Target, a mannose-specific lectin-like protein from percomorph fish: MSRNFLSKNDELRRGDYLVSNNKQYKAIFQDDGNFVIYGWKPLWASDTYGSDAVRLCMQADCNLVMYNNCNTPRWSTNSYGPLANMCRLQLTNDGKLVVNKECEEIWSPEKSKGMK

Starting antibody Fv: VH: EVQLVESGGNLVQPGGSLRLSCEVSGFTVSSYWMSWVRQAPGQGLEWLSIIRNSGRTYYAESVKDRFTISRPDSKNTLYLQMNSLRAEDTGTYFCARGSNPELGGMDVWGQGTTVTVSS VL: DIQMTQSPSSLSASVGDRVTITCQASQDIIIFLNWYQQKPGKAPKLLIYGASNLQTGVSSKFSGSGSGTHFTLTISSLQPEDIATYYCQQTFDNIWSFGGGTKVEIK

Predicted starting complex, target first:
């Protein structure tokens, strides 16, 4: 199932992915624990290759967090805040990831690589 | 050093069942994608199934509900359980390994085992 | 499911010829396209992965190009050992598929 976004309280598991609306970009949470955007080549990665993370969760506090099987966080965008009505991780038609709170972009890879 | 050896191919009647094995050496089966591909006599390659590192499984529509891919942790072996066999399932069955989850291909293949389904 | 169409289905060429095989996807598959060589009676051998990346141990006479829906495999100088059937394969989603194959022969 291909969609360009991950909604509040949803998750990607290893092997799950997002596809941009123009179908030119794919962001996938890989079996090696890395989260990677592919276009004409690999364009961005969370650099979590080799981690034990198994879920990538778009949380209601608008933090995007990778957890292992014991619910230990392994990586996040560090974009947490007060609980929101709308939080989305979106893969744009330019091949970029953004976290949006309501209608405001609160994180992108340009702002930070995320933190482990 | 890295090798895949398929076995279990046989002559079976339509409606029968067969289990194929793929013995793995030189690597741990659960550390890689593992796949089954078949080839009917004189025909092209047909992908059948994968099992990813995570244990998630996927099947071609033509074999969904009839075939089951598995890799028990206690053995370094890949299996394909084939039920409700049909004449069109006749062919050579290969197991294959993928080393890169997304941009890699099936970089190691077995030599194949032959399944014949006929009355 | 994603359909992969290869052309031509067969070709004959002279030793030393440059050979081009094409593969077309029914939808955009970005660069998630692999090429395989299968010699008669043998298992397939991976040549190219991710549209254009040469697999370790494969001759640089093979090259791949393309993205989106149109892909090519090129053999720069055909030799007798290159007689084989060549297959493209998409890995864009978890439901994979092969092209129908291109049988390459020497005149």
């Amino acid at each position: 199932m291909s969609r360009n976004f991950l909604s509040k309280n949803d998750e990607l598991r290893r092997g799950d992915y997002l596809v941009s609306n123009n179908k030119q970009y794919k962001a996938i949470f890989q079996d090696d624990g890395n989260f990677v955007i592919y276009g004409w080549k690999p364009l961005w990665a969370s650099d979590t290759y080799g981690s034990d993370a198994v879920r990538l969760c778009m949380q209601a506090d608008c933090n995007l967090v990778m957890y292992n099987n014991c619910n230990t966080p392994r990586w996040s965008t560090n974009s947490y805040g007060p609980l929101a009505n709308m939080c989305r991780l979106q893969l744009t038609n330019d091949g970029k990831l953004v976290v949006n709170k309501e209608c405001e972009e609160i994180w992108s890879p340009e702002k930070s690589k995320g933190m482990k | 050093e890295v090798q895949l050896v398929e076995s279990g191919g046989n002559l079976v009647q339509p409606g029968g069942s067969l289990r194929l094995s793929c013995e793995v050496s030189g690597f741990t089966v659960s550390s890689y994608w593992m796949s089954w591909v078949r080839q009917a006599p004189g025909q092209g390659l047909e992908w059948l199934s994968i099992i990813r590192n995570s244990g998630r499984t996927y099947y071609a529509e033509s074999v969904k509900d009839r075939f089951t891919i598995s890799r028990p942790d206690s053995k370094n072996t890949l299996y394909l359980q084939m039920n409700s066999l049909r004449a069109e399932d006749t062919g050579t069955y290969f197991c294959a390994r993928g080393s890169n989850p997304e941009l890699g291909g099936m970089d190691v293949w077995g030599q194949g085992t032959t399944v014949t389904v006929s009355s | 499911d994603i359909q992969m169409t290869q052309s031509p289905s067969s070709l004959s060429a002279s030793v030393g010829d440059r050979v081009t095989i094409t593969c077309q996807a029914s939808q955009d598959i970005i660069i998630f396209l692999n090429w395989y060589q299968q010699k008669p009676g043998k298992a397939p051998k991976l040549l190219i992965y991710g549209a254009s990346n040469l697999q370790t141990g494969v001759s640089s006479k093979f090259s791949g190009s393309g993205s989106g829906t149109h892909f090519t495999l090129t053999i720069s100088s055909l030799q007798p050992e290159d007689i084989a059937t060549y297959y493209c394969q998409q890995t864009f989603d978890n439901i994979w598929s092969f092209g129908g194959g291109t049988k390459v022969e020497i005149k």

The site spans strands carrying Asp16, Val19, Lys26, Ile28, Gln30 and Tyr38, and loops carrying Arg14, Lys23, Asp31, Asp32 and Trp40. Antibody residues are marked VH or VL and numbered sequentially along each chain; unmarked residues are the target's. All structures and changes in binding here are computed, not measured. Each mutant is compared with the parent, the best design so far.

## Mutant 1

Problem: What do VH Arg52Asn, VH Glu102Trp and VL Thr91Tyr do together?

Solution: Predicted binding is much weaker. The parent has salt bridges from VH Arg52 to Asp31 and from VH Glu102 to Lys26. The mutant gives up both charges and adds aromatic bulk, but it has no reliable pose to reveal which change matters.

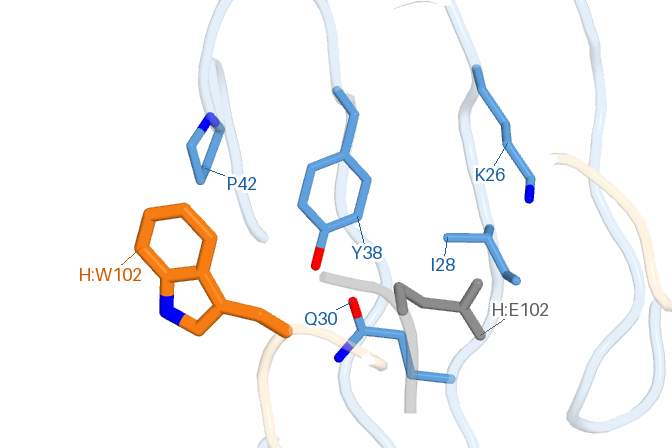
VH Glu102Trp laid onto the parent's pose near Lys26 and Tyr38, with the old side chain gray, the new one orange and target residues blue. Only one of the repeated predictions is pictured each time, with dashes for its possible hydrogen bonds; the text counts only contacts that most of the models share.

## Mutant 2

Problem: How does the combination of VH Trp33Asp, Arg52Asn and Glu102Gly fare?

Solution: The calculation favors it, and it becomes the parent. Both of those salt bridges go, and VH Asp33 puts a like charge beside Asp31, where tryptophan made a hydrogen bond. VH Asn53 gains a hydrogen bond to the Asp31 backbone, while VH Gly102 only grazes Ile28, Gln30 and Tyr38. Smaller side chains may let the loops settle better, though no mutation can be credited alone.

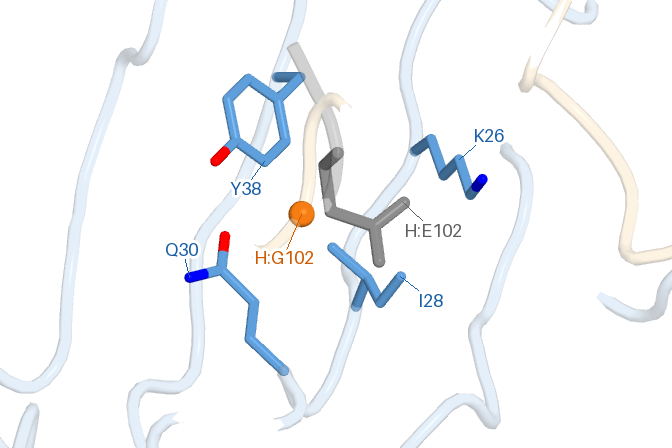
VH Glu102Gly beside Lys26, Ile28, Gln30 and Tyr38.

## Mutant 3

Problem: What follows from VH Asn53Phe, VH Ser54Asn and VL Ile31Phe?

Solution: Predicted affinity is far lower, and no dependable pose emerges. Phenylalanine may be too bulky where VH Asn53 meets Asp31, or where VL Ile31 rests on Trp40.

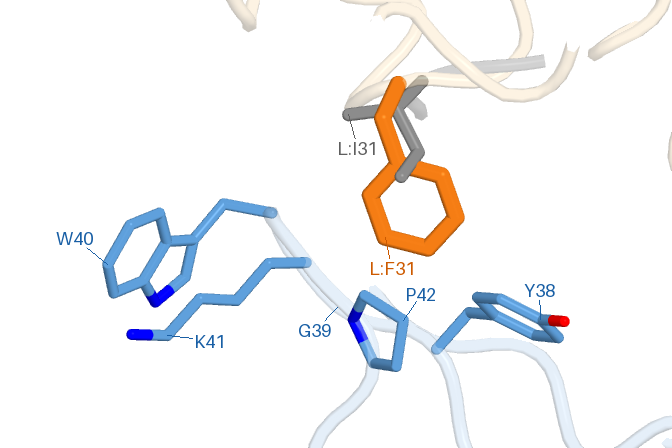
VL Ile31Phe near Tyr38, Trp40 and Lys41.

## Mutant 4

Problem: Do VH Asp33Glu, VL Asp28Ser and VL Phe92Asn change the picture?

Solution: Predicted binding is about the same, so the parent stays. VL Ser28 gains a hydrogen bond to the Lys23 backbone, and VL Asn92 trades packing on Val19 and Lys26 for another hydrogen bond to Lys26. VH Glu33 makes no lasting contact, and VH Asn53 loses its hydrogen bond. Gains and losses may cancel.

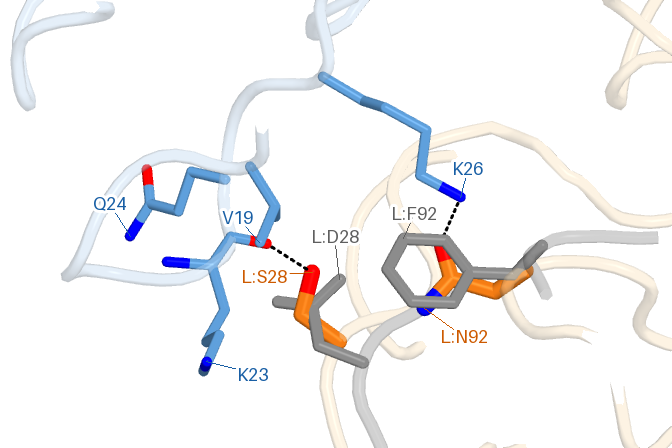
VL Phe92Asn and VL Asp28Ser with Val19, Lys23 and Lys26.

## Mutant 5

Problem: What about VH Asn53Ser, VH Arg56His and VL Asp28Ser?

Solution: This mutant is inferior by the score. The serines hydrogen-bond to Asp31 and the Lys23 backbone, respectively, but the salt bridge from VH Arg56 to Asp16 disappears. Histidine, shorter and mostly neutral, finds no steady partner, which may explain the decline.

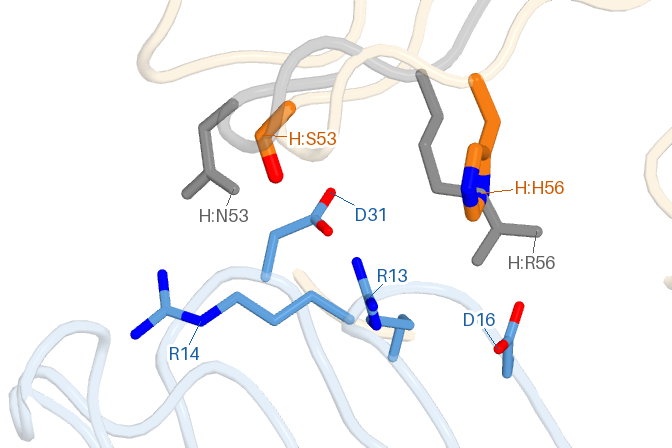
VH Asn53Ser and Arg56His with Arg13, Arg14, Asp16 and Asp31.

## Mutant 6

Problem: How do VH Ser54Asp, VL Ile31Ala and VL Asp93Leu affect the complex?

Solution: They are predicted to weaken binding sharply. In the parent, VL Ile31 lies against Trp40, while VH Ser54 and VL Asp93 just brush Arg14 and Tyr17. The mutant's pose is too uncertain to assign a cause.

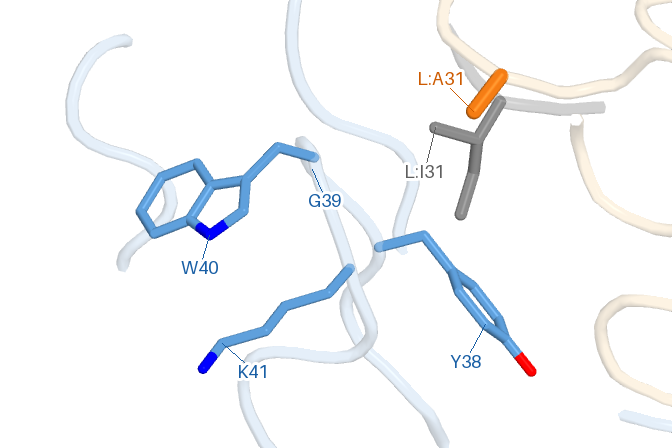
VL Ile31Ala laid onto the parent's pose near Trp40 and Lys41.

## Mutant 7

Problem: What happens with VH Asp33Asn, VH Arg56Asn and VL Ile31Pro?

Solution: The calculation strongly disfavors them. VH Asn33 removes the like charge near Asp31, and VL Pro31 contacts Gly39 and Trp40. However, VH Asn56 hardly reaches Asp16, and VH Asn53 loses its hydrogen bond. A new one from VH Ser54 to the Arg14 backbone apparently cannot compensate.

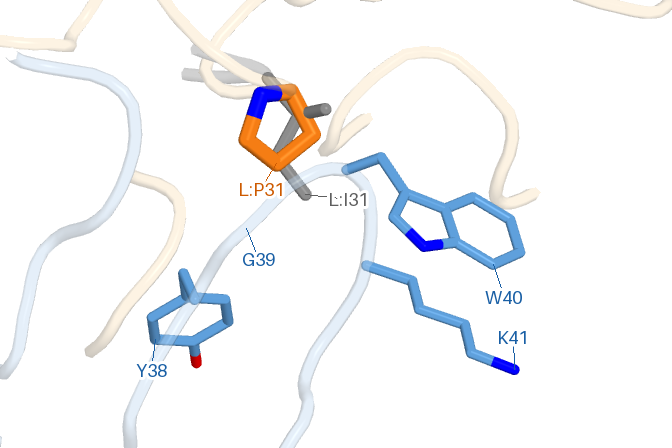
VL Ile31Pro beside Gly39 and Trp40.

## Mutant 8

Problem: Where do VH Asp33Asn, VL Phe32Leu and VL Asn94Ser lead?

Solution: Predicted affinity falls steeply. The antibody shifts, bringing VH Asn33 to Asn78 and Tyr80, VL Leu32 to Asp61, and VL Ser94 to Pro82 and Leu83. VL Phe32 had lain against Lys26 and Tyr38, so its ring may help anchor the original pose.

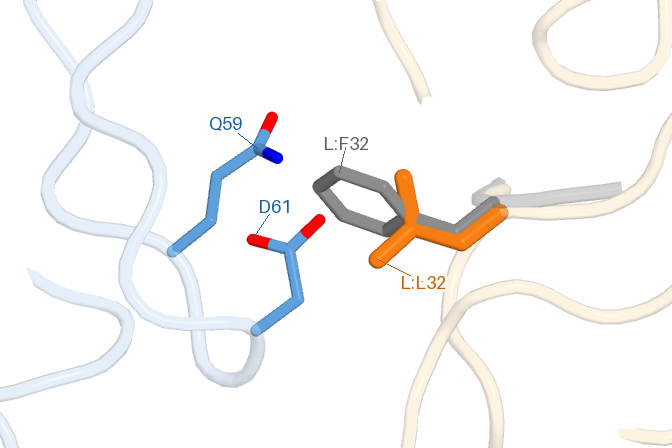
VL Phe32Leu near Gln59 and Asp61, with the parent laid onto the new pose.

## Mutant 9

Problem: What does VH Arg56Ser do alone?

Solution: Predicted binding is weaker. Serine makes no stable contact, so the Asp16 salt bridge is lost. That bridge seems to outweigh the cost of holding arginine near the like-charged Arg13.

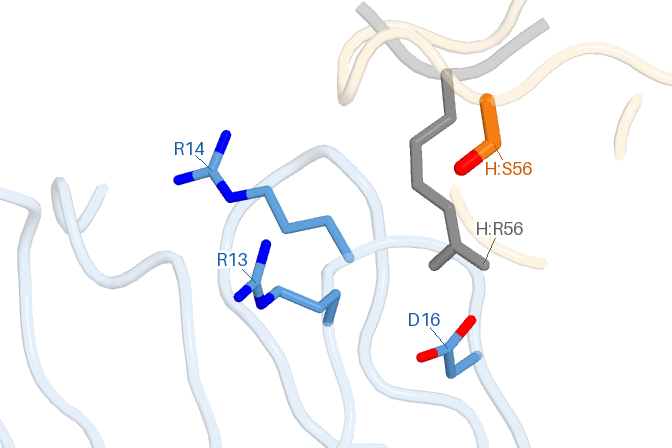
VH Arg56Ser with Arg13, Arg14 and Asp16.

## Mutant 10

Problem: How does VH Gly102Arg compare with the parent?

Solution: It is far inferior by the score. Arginine gains packing on Gln30 and a salt bridge to Asp32, while VH Pro101 loses its contact with Asp32. The new contacts do not explain the drop; a long side chain may disturb this CDR-H3 loop.

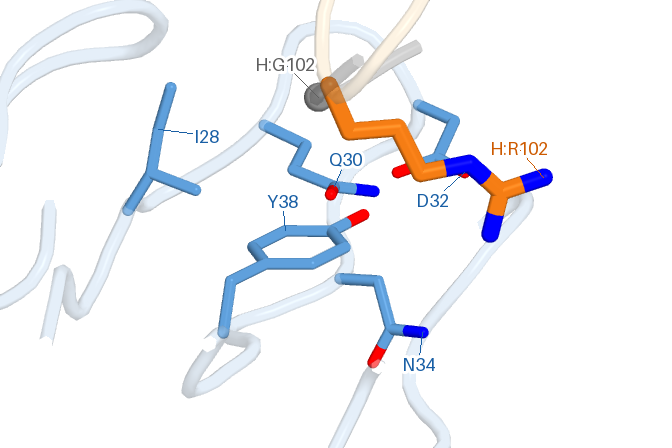
VH Gly102Arg with Gln30, Asp32 and Tyr38.

## Mutant 11

Problem: What is the effect of VH Ser54Tyr, Gly102Ala and Leu103Ile?

Solution: The set is heavily disfavored by the calculation and yields no trustworthy pose. Alanine restricts the backbone more than glycine does, and isoleucine reshapes the side chain that met Tyr38. Either could matter, as could the bulky VH Tyr54.

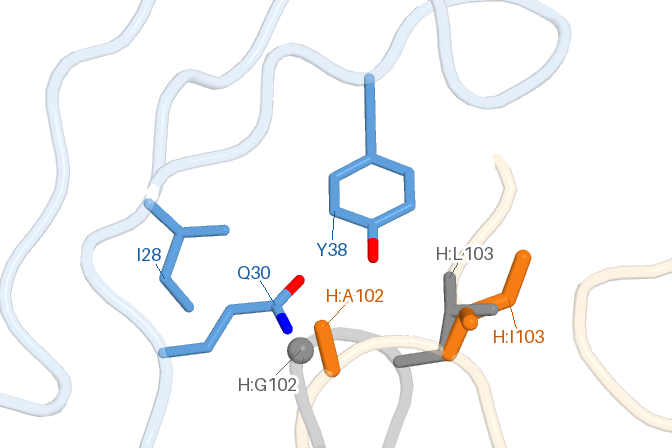
VH Gly102Ala and Leu103Ile near Ile28, Gln30 and Tyr38.

## Mutant 12

Problem: And VH Arg56Val, Pro101Ile and Gly102Ala?

Solution: Predicted affinity is much lower, with the pose unresolved. Valine cannot form a salt bridge to Asp16, and replacing the proline-glycine pair may alter the loop that meets Asp32.

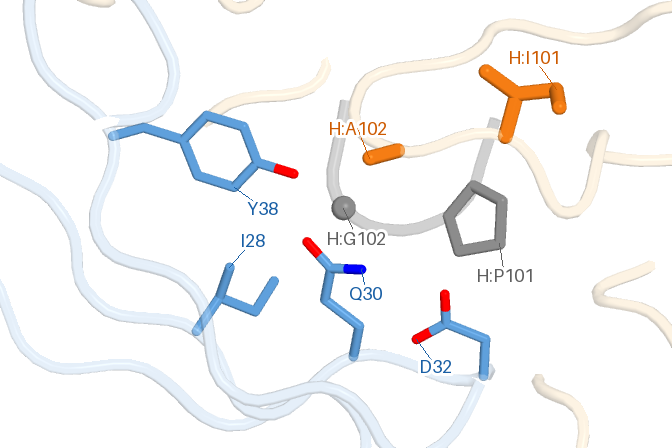
VH Gly102Ala and Pro101Ile laid onto the parent's pose near Gln30, Asp32 and Tyr38.

## Mutant 13

Problem: What does VL Asp28Glu do alone?

Solution: It is predicted to strengthen binding, and this mutant becomes the parent. Aspartate only skimmed Lys23 and Gln24, whereas glutamate, one carbon longer, packs against Lys23. The extra reach probably helps, though no salt bridge appears.

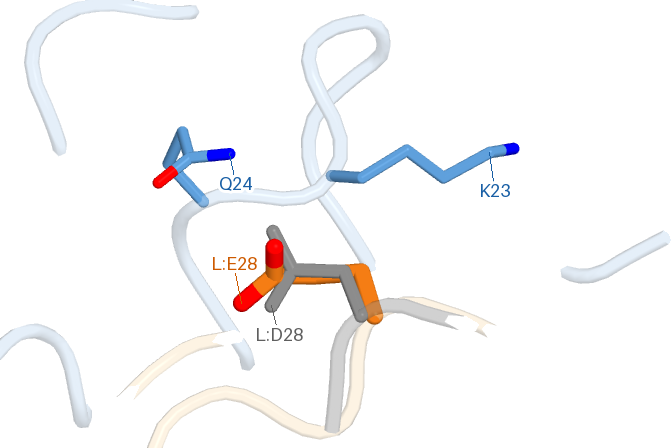
VL Asp28Glu beside Lys23 and Gln24.

## Mutant 14

Problem: How does VL Ile31Ala fare by itself?

Solution: Predicted affinity is lower. Isoleucine covers Trp40 and Lys41 in this parent, but alanine reaches only Trp40, and VH Arg56 also loses its packing on Arg13. Reduced nonpolar contact is a likely cause.

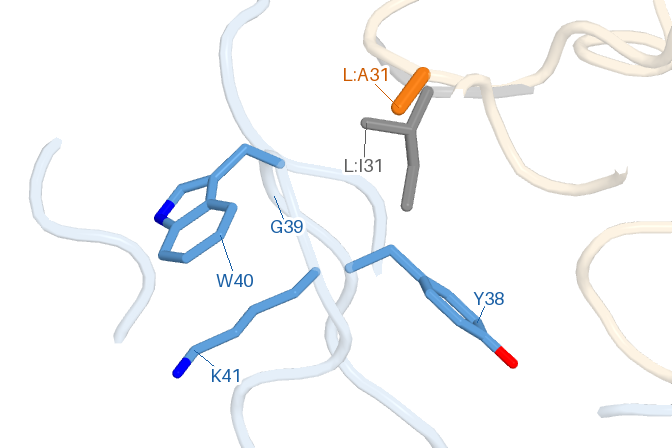
VL Ile31Ala with Trp40 and Lys41.

## Mutant 15

Problem: What happens when VH Gly102Glu restores the starting residue?

Solution: Predicted binding is far weaker. Glutamate again lies against Ile28, Gln30 and Tyr38, but its Lys26 salt bridge does not return, and its charge sits near Asp31. Repulsion may contribute, yet arginine also fared badly here, suggesting a need for glycine's small size or flexibility.

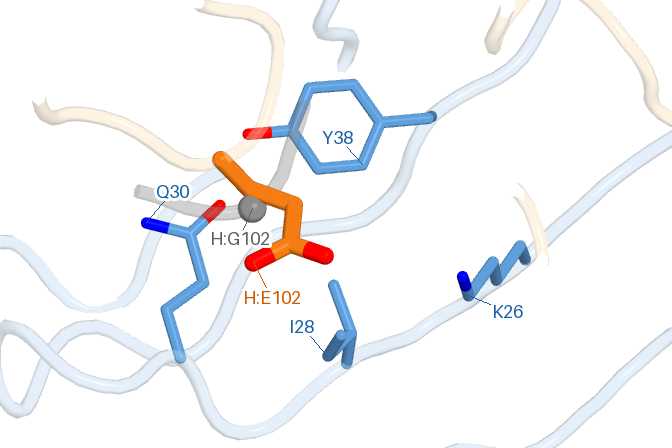
VH Gly102Glu with Lys26, Ile28, Gln30 and Tyr38.

## What the target wants

The best design is mutant 13, which carries VH Trp33Asp, Arg52Asn and Glu102Gly plus VL Asp28Glu. Its modelled interface is confident, and its predicted binding is far stronger than the starting antibody's.

Final sequence: VH: EVQLVESGGNLVQPGGSLRLSCEVSGFTVSSYDMSWVRQAPGQGLEWLSIINNSGRTYYAESVKDRFTISRPDSKNTLYLQMNSLRAEDTGTYFCARGSNPGLGGMDVWGQGTTVTVSS VL: DIQMTQSPSSLSASVGDRVTITCQASQEIIIFLNWYQQKPGKAPKLLIYGASNLQTGVSSKFSGSGSGTHFTLTISSLQPEDIATYYCQQTFDNIWSFGGGTKVEIK

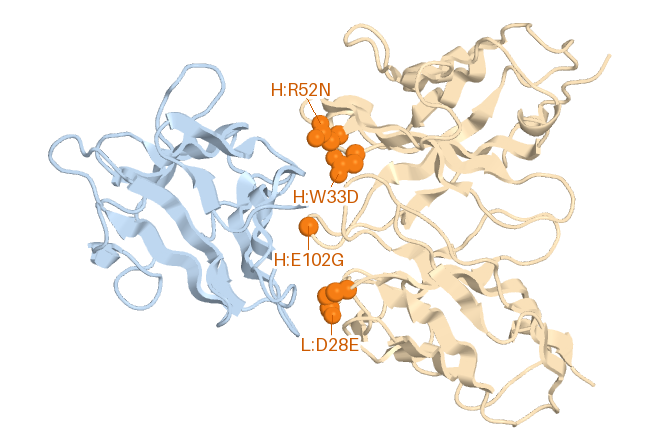
The final complex, with the target pale blue, the antibody pale orange and side chains that differ from the start as orange spheres.

Single mutations give the clearest guidance. The predictions favor arginine at VH 56 to pair with Asp16, glycine at VH 102 opposite Ile28, Gln30 and Tyr38, glutamate at VL 28 to reach Lys23, and isoleucine at VL 31 to cover Trp40 and Lys41.

Other contacts are less directly tested. VH Asn52 and VH Asn53 offer Asp31 compact polar side chains, VH Pro101 meets Asp32, and VH Leu103 rests on Tyr38. VL Ile30, VL Phe32 and VL Phe92 surround Lys26 with nonpolar surface, although asparagine at VL 92 is tolerated in one combination.

The predictions argue against shortening VH Arg56 or VL Ile31, and against a long charged side chain at VH 102, even one that adds a salt bridge.